# Mutating a nanobody against 6-carboxy-5,6,7,8-tetrahydropterin synthase

The target is 6-carboxy-5,6,7,8-tetrahydropterin synthase from Actinomycetes.

Target sequence: MSGAYQIGKRFNFEAAHWLSGLPDGHKCGRLHGHSYAVEVLLAAAELTGPGFVVDFGELAPLKEHLDECYDHQLLNEVLDVEPTSENLAKLVFDWCGTHIPLPEGVVITAVRVSETATTWAEYRPATVETHTSVAEVIS

Starting nanobody, numbered sequentially along the chain: QLQLVESGGGLVQAGGSLRLSCTASGSVDMQGWFRQGPGKEREFVAYIRVSDGSTYYADSVKGRFTISRDNAKNTLYLQMNSLKSEDTAVYYCAALELEGGKLQAVWGKGTRVTVSS

Structure prediction before any mutation:
Amino acid sequence: MSGAYQIGKRFNFEAAHWLSGLPDGHKCGRLHGHSYAVEVLLAAAELTGPGFVVDFGELAPLKEHLDECYDHQLLNEVLDVEPTSENLAKLVFDWCGTHIPLPEGVVITAVRVSETATTWAEYRPATVETHTSVAEVIS
Amino acid sequence: QLQLVESGGGLVQAGGSLRLSCTASGSVDMQGWFRQGPGKEREFVAYIRVSDGSTYYADSVKGRFTISRDNAKNTLYLQMNSLKSEDTAVYYCAALELEGGKLQAVWGKGTRVTVSS
């Protein structure tokens, strides 16, 4: 039975979202700001180079993307989906899959998004039924 | 305590123009305009990210309204052209300020715009 190595990197940004359609009695729209934490989890069955899953510096494009497109934004106006932590987790996961080149054998297993110190939402792709895989170890 | 003071509202005929102002008492990173028409929920109008000047507009005002900012005066503007009766509302300035690691919304008292047909 082989194991898998997992690493994670956390990124932060500040943004707001606007809540509409709230119950009667609300006097103003719900403009809510949050300090978001985004954590990307990666795994590999084998280490490379000096014993890494991947050099954390390879994730720099995500920091640049968050700074340019999410930070200090009204997320309702820049996203095509409701700006929930769940939806943000999936959006970041999909973005990483298309924009971050990873070595063969390295996968992004999940993205977590937190709006508070004590809560989080996580997206991970559905597990494909195959022989042993990194995704099955994580899920 | 960040404070926002709006001005420039008034009565105007359809097709006319008004310019709203919102002066902030301290630094802000993002600001915008919201409005509440008679019998309606407060709704988004326009927003600006202060760091790079990026602007965003509700579909109902695109092409007619322009948001801008004078950073030296800490003042947000909304130029409203080609006004329609459905633009009648109380217009609120809003800002987000970072306080204790969390963005907090701050609202002005609002300025009334009435568009007569």

All structures and binding outcomes here are computed predictions, not measurements.

## 1. Positions 47 and 101

Mutating the nanobody from Y to M at position 47 and G to N at position 101 leaves predicted binding about the same, so the starting design remains the current lead. Binder Y47 hydrogen-bonds to target Q73 and the backbone of H72 and L74, whereas M47 keeps only the packing against L74. Position 101 moves its backbone hydrogen bond from target S35 to H72. The nanobody shifts, and new contacts, including a bond from its R49 to target Q73, may offset the losses.

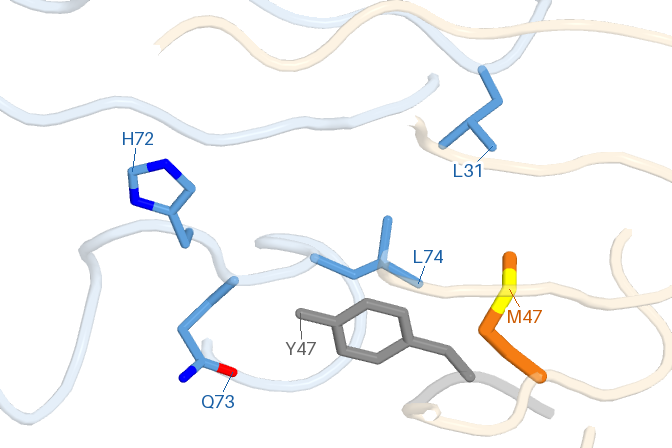
Y to M at position 47, with the old side chain gray, the new one orange, and target L31, H72, Q73 and L74 blue. These views use one predicted model apiece and draw its polar contacts as dashes; some don't hold up in repeat predictions, and the text doesn't count them.

## 2. Positions 47 and 98

Y to F at position 47, with L to V at position 98, is predicted to impair binding. F47 rests against target L31 and L74 but makes none of tyrosine's hydrogen bonds, while position 98 only grazes the target before and after. The nanobody shifts, and its R49 loses a bond to the backbone of target E68. Neither mutation can be blamed alone.

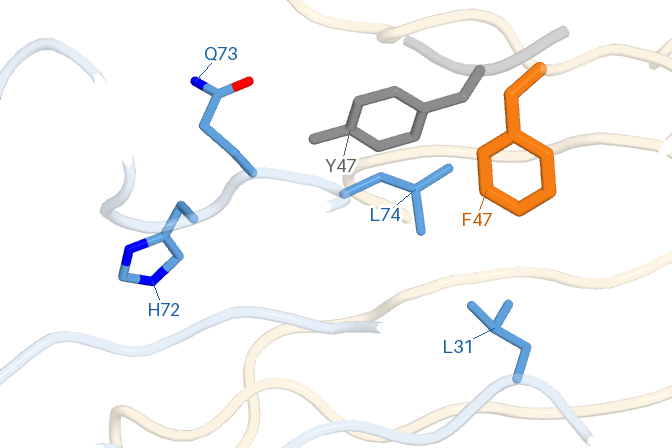
Y to F at position 47, beside target L31, H72, Q73 and L74.

## 3. Position 49

R to K at position 49 impairs predicted binding. Binder R49 hydrogen-bonds to the backbone of target E68 and D71 and lies against H72 and Q73; the lysine variant cannot be placed reliably. Since both residues are positive, arginine's reach and broad hydrogen-bonding group probably matter beyond charge.

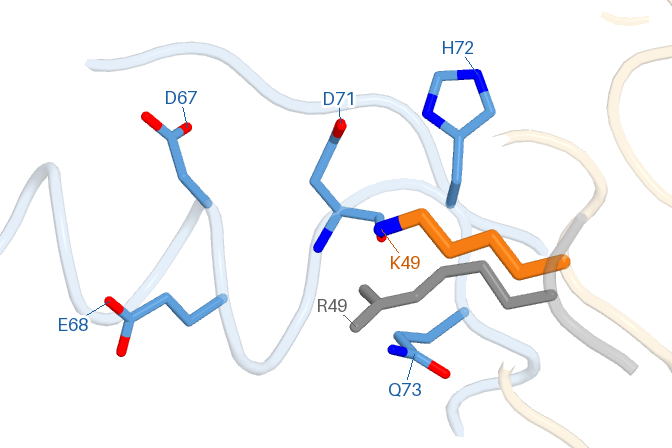
R to K at position 49, near target D67, E68, D71, H72 and Q73.

## 4. Position 47

Y to G at position 47 is predicted to impair binding severely. Glycine removes the side chain that meets target Q73 and L74, and no dependable arrangement emerges. Methionine and phenylalanine both retain the L74 contact in variants that fare less badly, suggesting that hydrophobic bulk matters here.

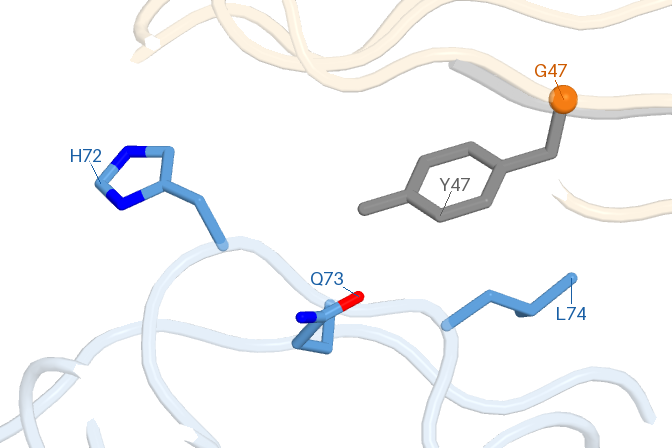
Y to G at position 47, laid onto the current lead's pose beside target H72, Q73 and L74.

## 5. Positions 49 and 101

Combining R to N at position 49 with G to I at position 101 greatly impairs modelled binding. The nanobody's placement is uncertain. Asparagine may be too short to reach the target backbone as arginine does, and isoleucine may disturb the loop that bonds to target S35, but these effects cannot be separated.

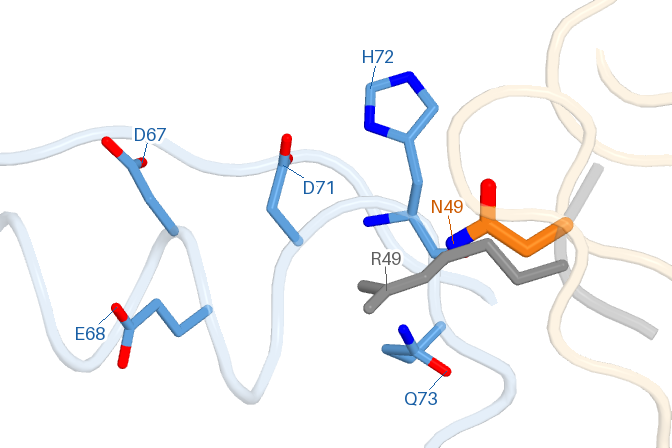
R to N at position 49, near target D67, E68, D71, H72 and Q73.

## 6. Positions 30 and 96

With M to Y at position 30 and L to I at position 96, predicted binding is sharply impaired. In the current lead, M30 sits against target H72, Q73 and L74, and L96 against target A16 and L31. The variant yields no trustworthy complex. A rigid ring or a differently branched side chain might fit these spaces poorly.

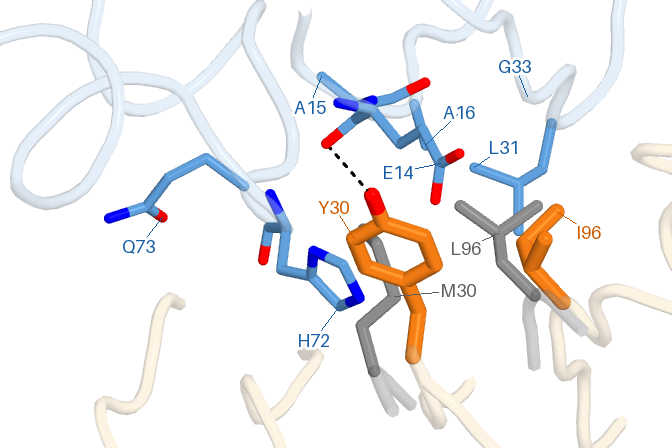
M to Y at position 30 and L to I at position 96, among target residues including A16, L31, H72 and Q73.

## 7. Position 102

K to R at position 102 has little effect on predicted binding and is not kept. Lysine only brushes target G33 and S35, and arginine finds no lasting contact, consistent with a peripheral position.

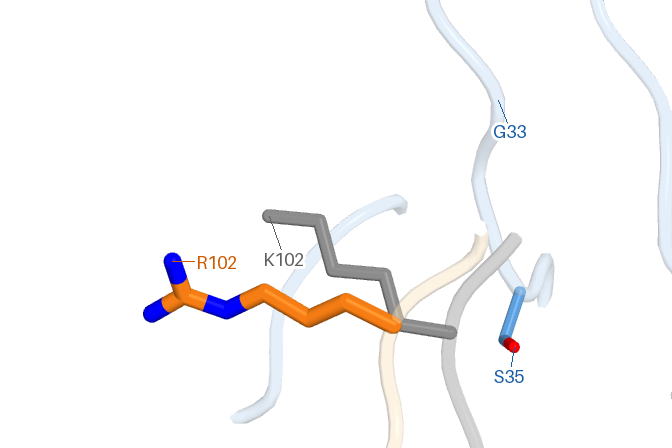
K to R at position 102, near target G33 and S35.

## 8. Positions 29 and 56

D to L at position 29, together with Y to R at position 56, is predicted to improve binding, and this variant becomes the current lead. Position 29 gives up its hydrogen bond to target H72 but still lies against it. Position 56 trades contacts with target Q73 and V78 for a hydrogen bond to the backbone of E77. Leucine may be easier to bury than aspartate, and arginine suits backbone carbonyls; either could explain the gain.

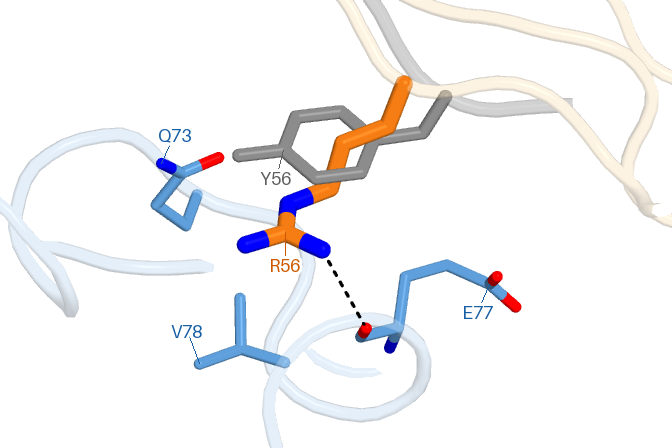
Y to R at position 56, beside target Q73, E77 and V78.

## 9. Position 54

S to R at position 54 is predicted to impair binding heavily. Serine has no consistent target partner, and the variant has no reliable placement, so the contacts do not explain the loss.

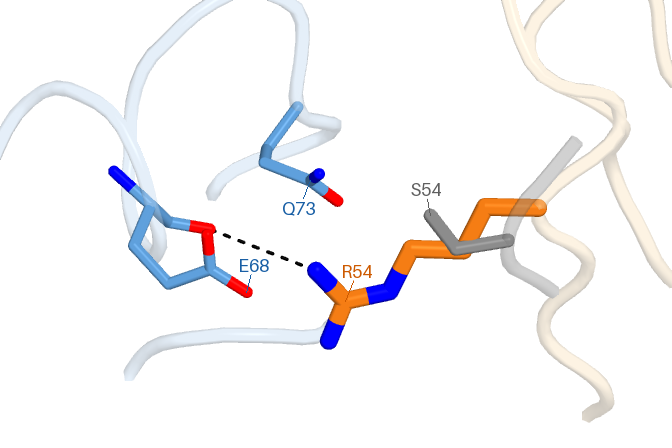
S to R at position 54, with target E68 and Q73.

## 10. Positions 103 and 105

Pairing L to S at position 103 with A to K at position 105 strongly impairs computed binding. Binder L103 covers target E14, G33, H34 and S35, while binder A105 meets target L31. The variant's geometry is uncertain, but making both side chains polar plausibly undermines this packing.

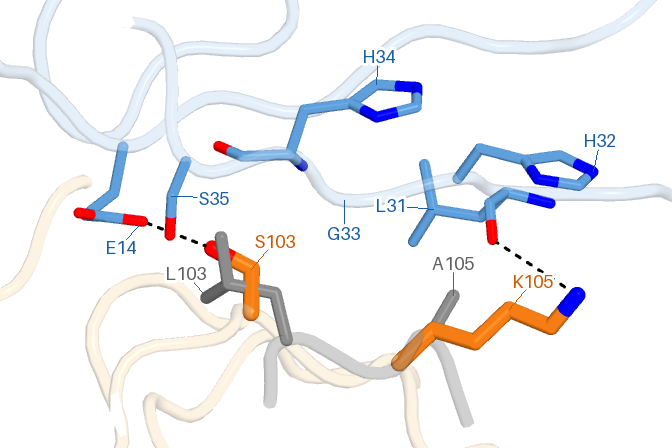
L to S at position 103 and A to K at position 105, beside target E14 and L31 through S35.

## 11. Positions 30 and 56

M to W at position 30 and R to L at position 56 together impair predicted binding by a wide margin. Binder M30 touches target Q73, whereas W30 reaches A16, L31 and L74. L56 lies against target E77 but cannot make arginine's hydrogen bond. Crowding by tryptophan or the lost bond may outweigh the broader contact.

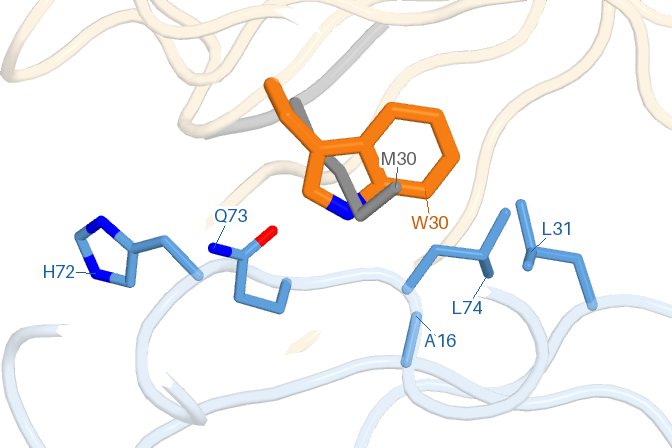
M to W at position 30, among target A16, L31, H72, Q73 and L74.

## 12. Position 104

Q to Y at position 104 is predicted to impair binding. Neither side chain engages the target consistently, and binder F34 even gains contact with target L31, so the contacts offer no explanation.

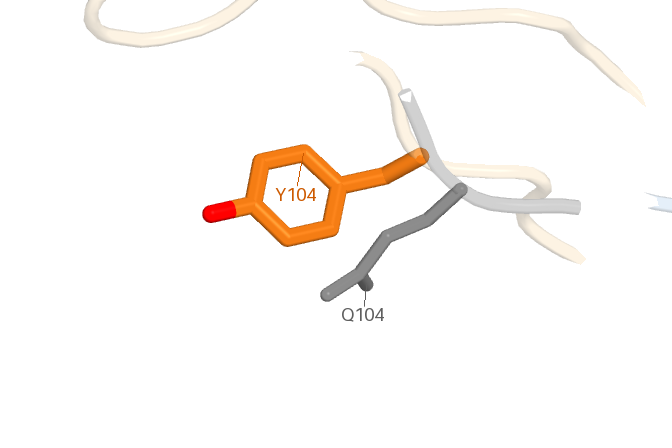
Q to Y at position 104, with no target residue close enough to draw.

## 13. Positions 51 and 94

With S to K at position 51 and A to V at position 94, predicted binding improves, and both mutations enter the current lead. Where serine only skims target H72, K51 forms a salt bridge with target D71 and a hydrogen bond to the backbone of D67. Position 94 stays in marginal contact with target L31. Lysine's match to this acidic patch is a plausible cause, although no variant isolates it.

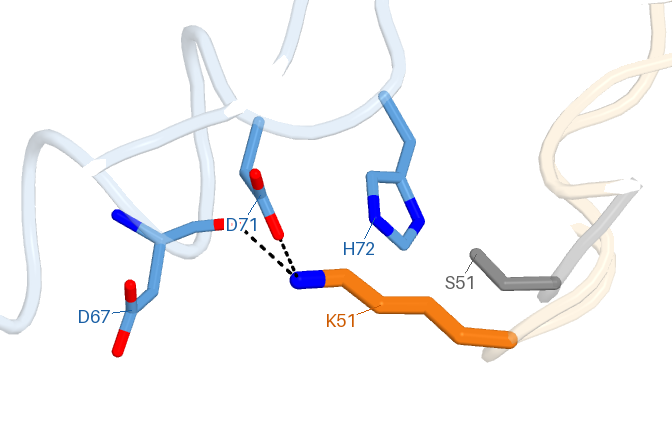
S to K at position 51, beside target D67, D71 and H72.

## 14. Positions 29 and 49

L to E at position 29, with R to S at position 49, is predicted to impair binding drastically. E29 adds a hydrogen bond to target H72. S49, however, loses arginine's bonds to the backbone of target D67, E68 and D71 and scarcely reaches H72 and Q73. That loss probably dominates, in keeping with the other replacements of R49.

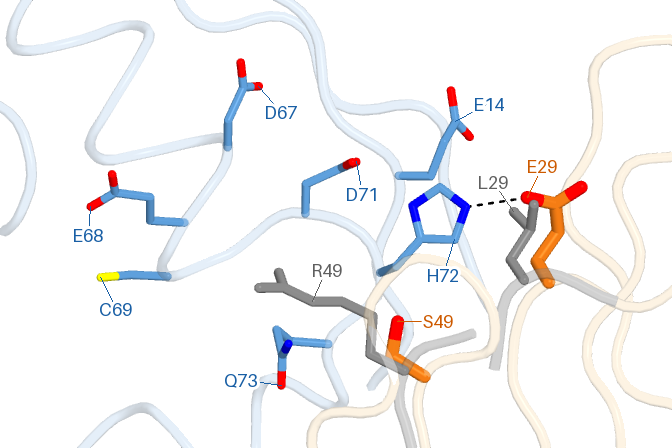
R to S at position 49 and L to E at position 29, near target residues including D67, E68, D71 and H72.

## 15. Position 105

A to L at position 105 is predicted to improve binding and joins the current lead. Leucine keeps alanine's contact with target L31 and extends to H32. The added nonpolar coverage apparently outweighs a lost contact between binder L96 and target A16.

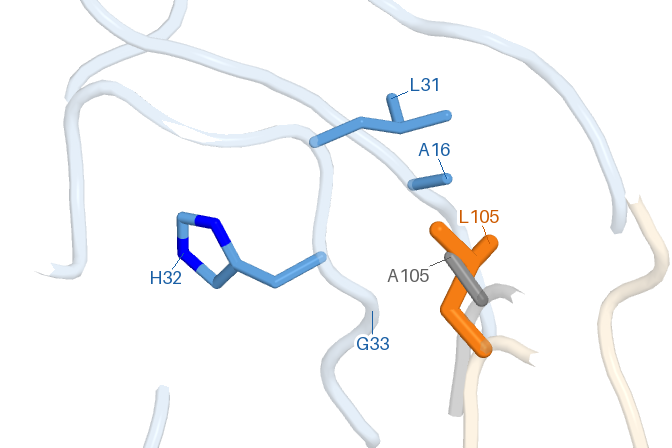
A to L at position 105, beside target A16, L31, H32 and G33.

## What this target wants from a binder

Variant 15 is the best overall, with a confidently modelled interface and predicted binding far better than at the start. It carries D to L at position 29, S to K at position 51, Y to R at position 56, A to V at position 94 and A to L at position 105.

Final sequence: QLQLVESGGGLVQAGGSLRLSCTASGSVLMQGWFRQGPGKEREFVAYIRVKDGSTRYADSVKGRFTISRDNAKNTLYLQMNSLKSEDTAVYYCVALELEGGKLQLVWGKGTRVTVSS

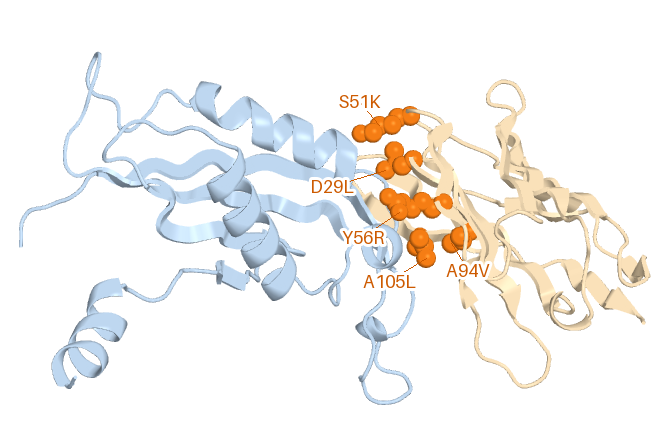
The final complex, with the target pale blue, the nanobody pale orange and side chains that differ from the start as orange spheres.

The predictions favor long, positive hydrogen-bond donors facing the target's acidic residues and their backbone. Binder R49, at target D67, E68 and D71, has the strongest support, since even lysine falls short. Binder K51 and R56 fit this pattern, though each arrives with another mutation.

They also favor hydrophobic packing: binder L29, M30, F44 and Y47 around target H72 through L74, and binder F34, L103, L105 and W107 around target L31 through H34. Position 47 appears to need bulk, and position 105 does better with leucine than alanine.

The predictions argue against replacing R49, and against glycine at 47, arginine at 54 or tyrosine at 104. Aromatic residues at 30 and polar ones at 103 and 105 also look unfavorable, though only paired mutations support this. More contact does not guarantee better predicted binding, and a position without steady contacts is not necessarily free to change.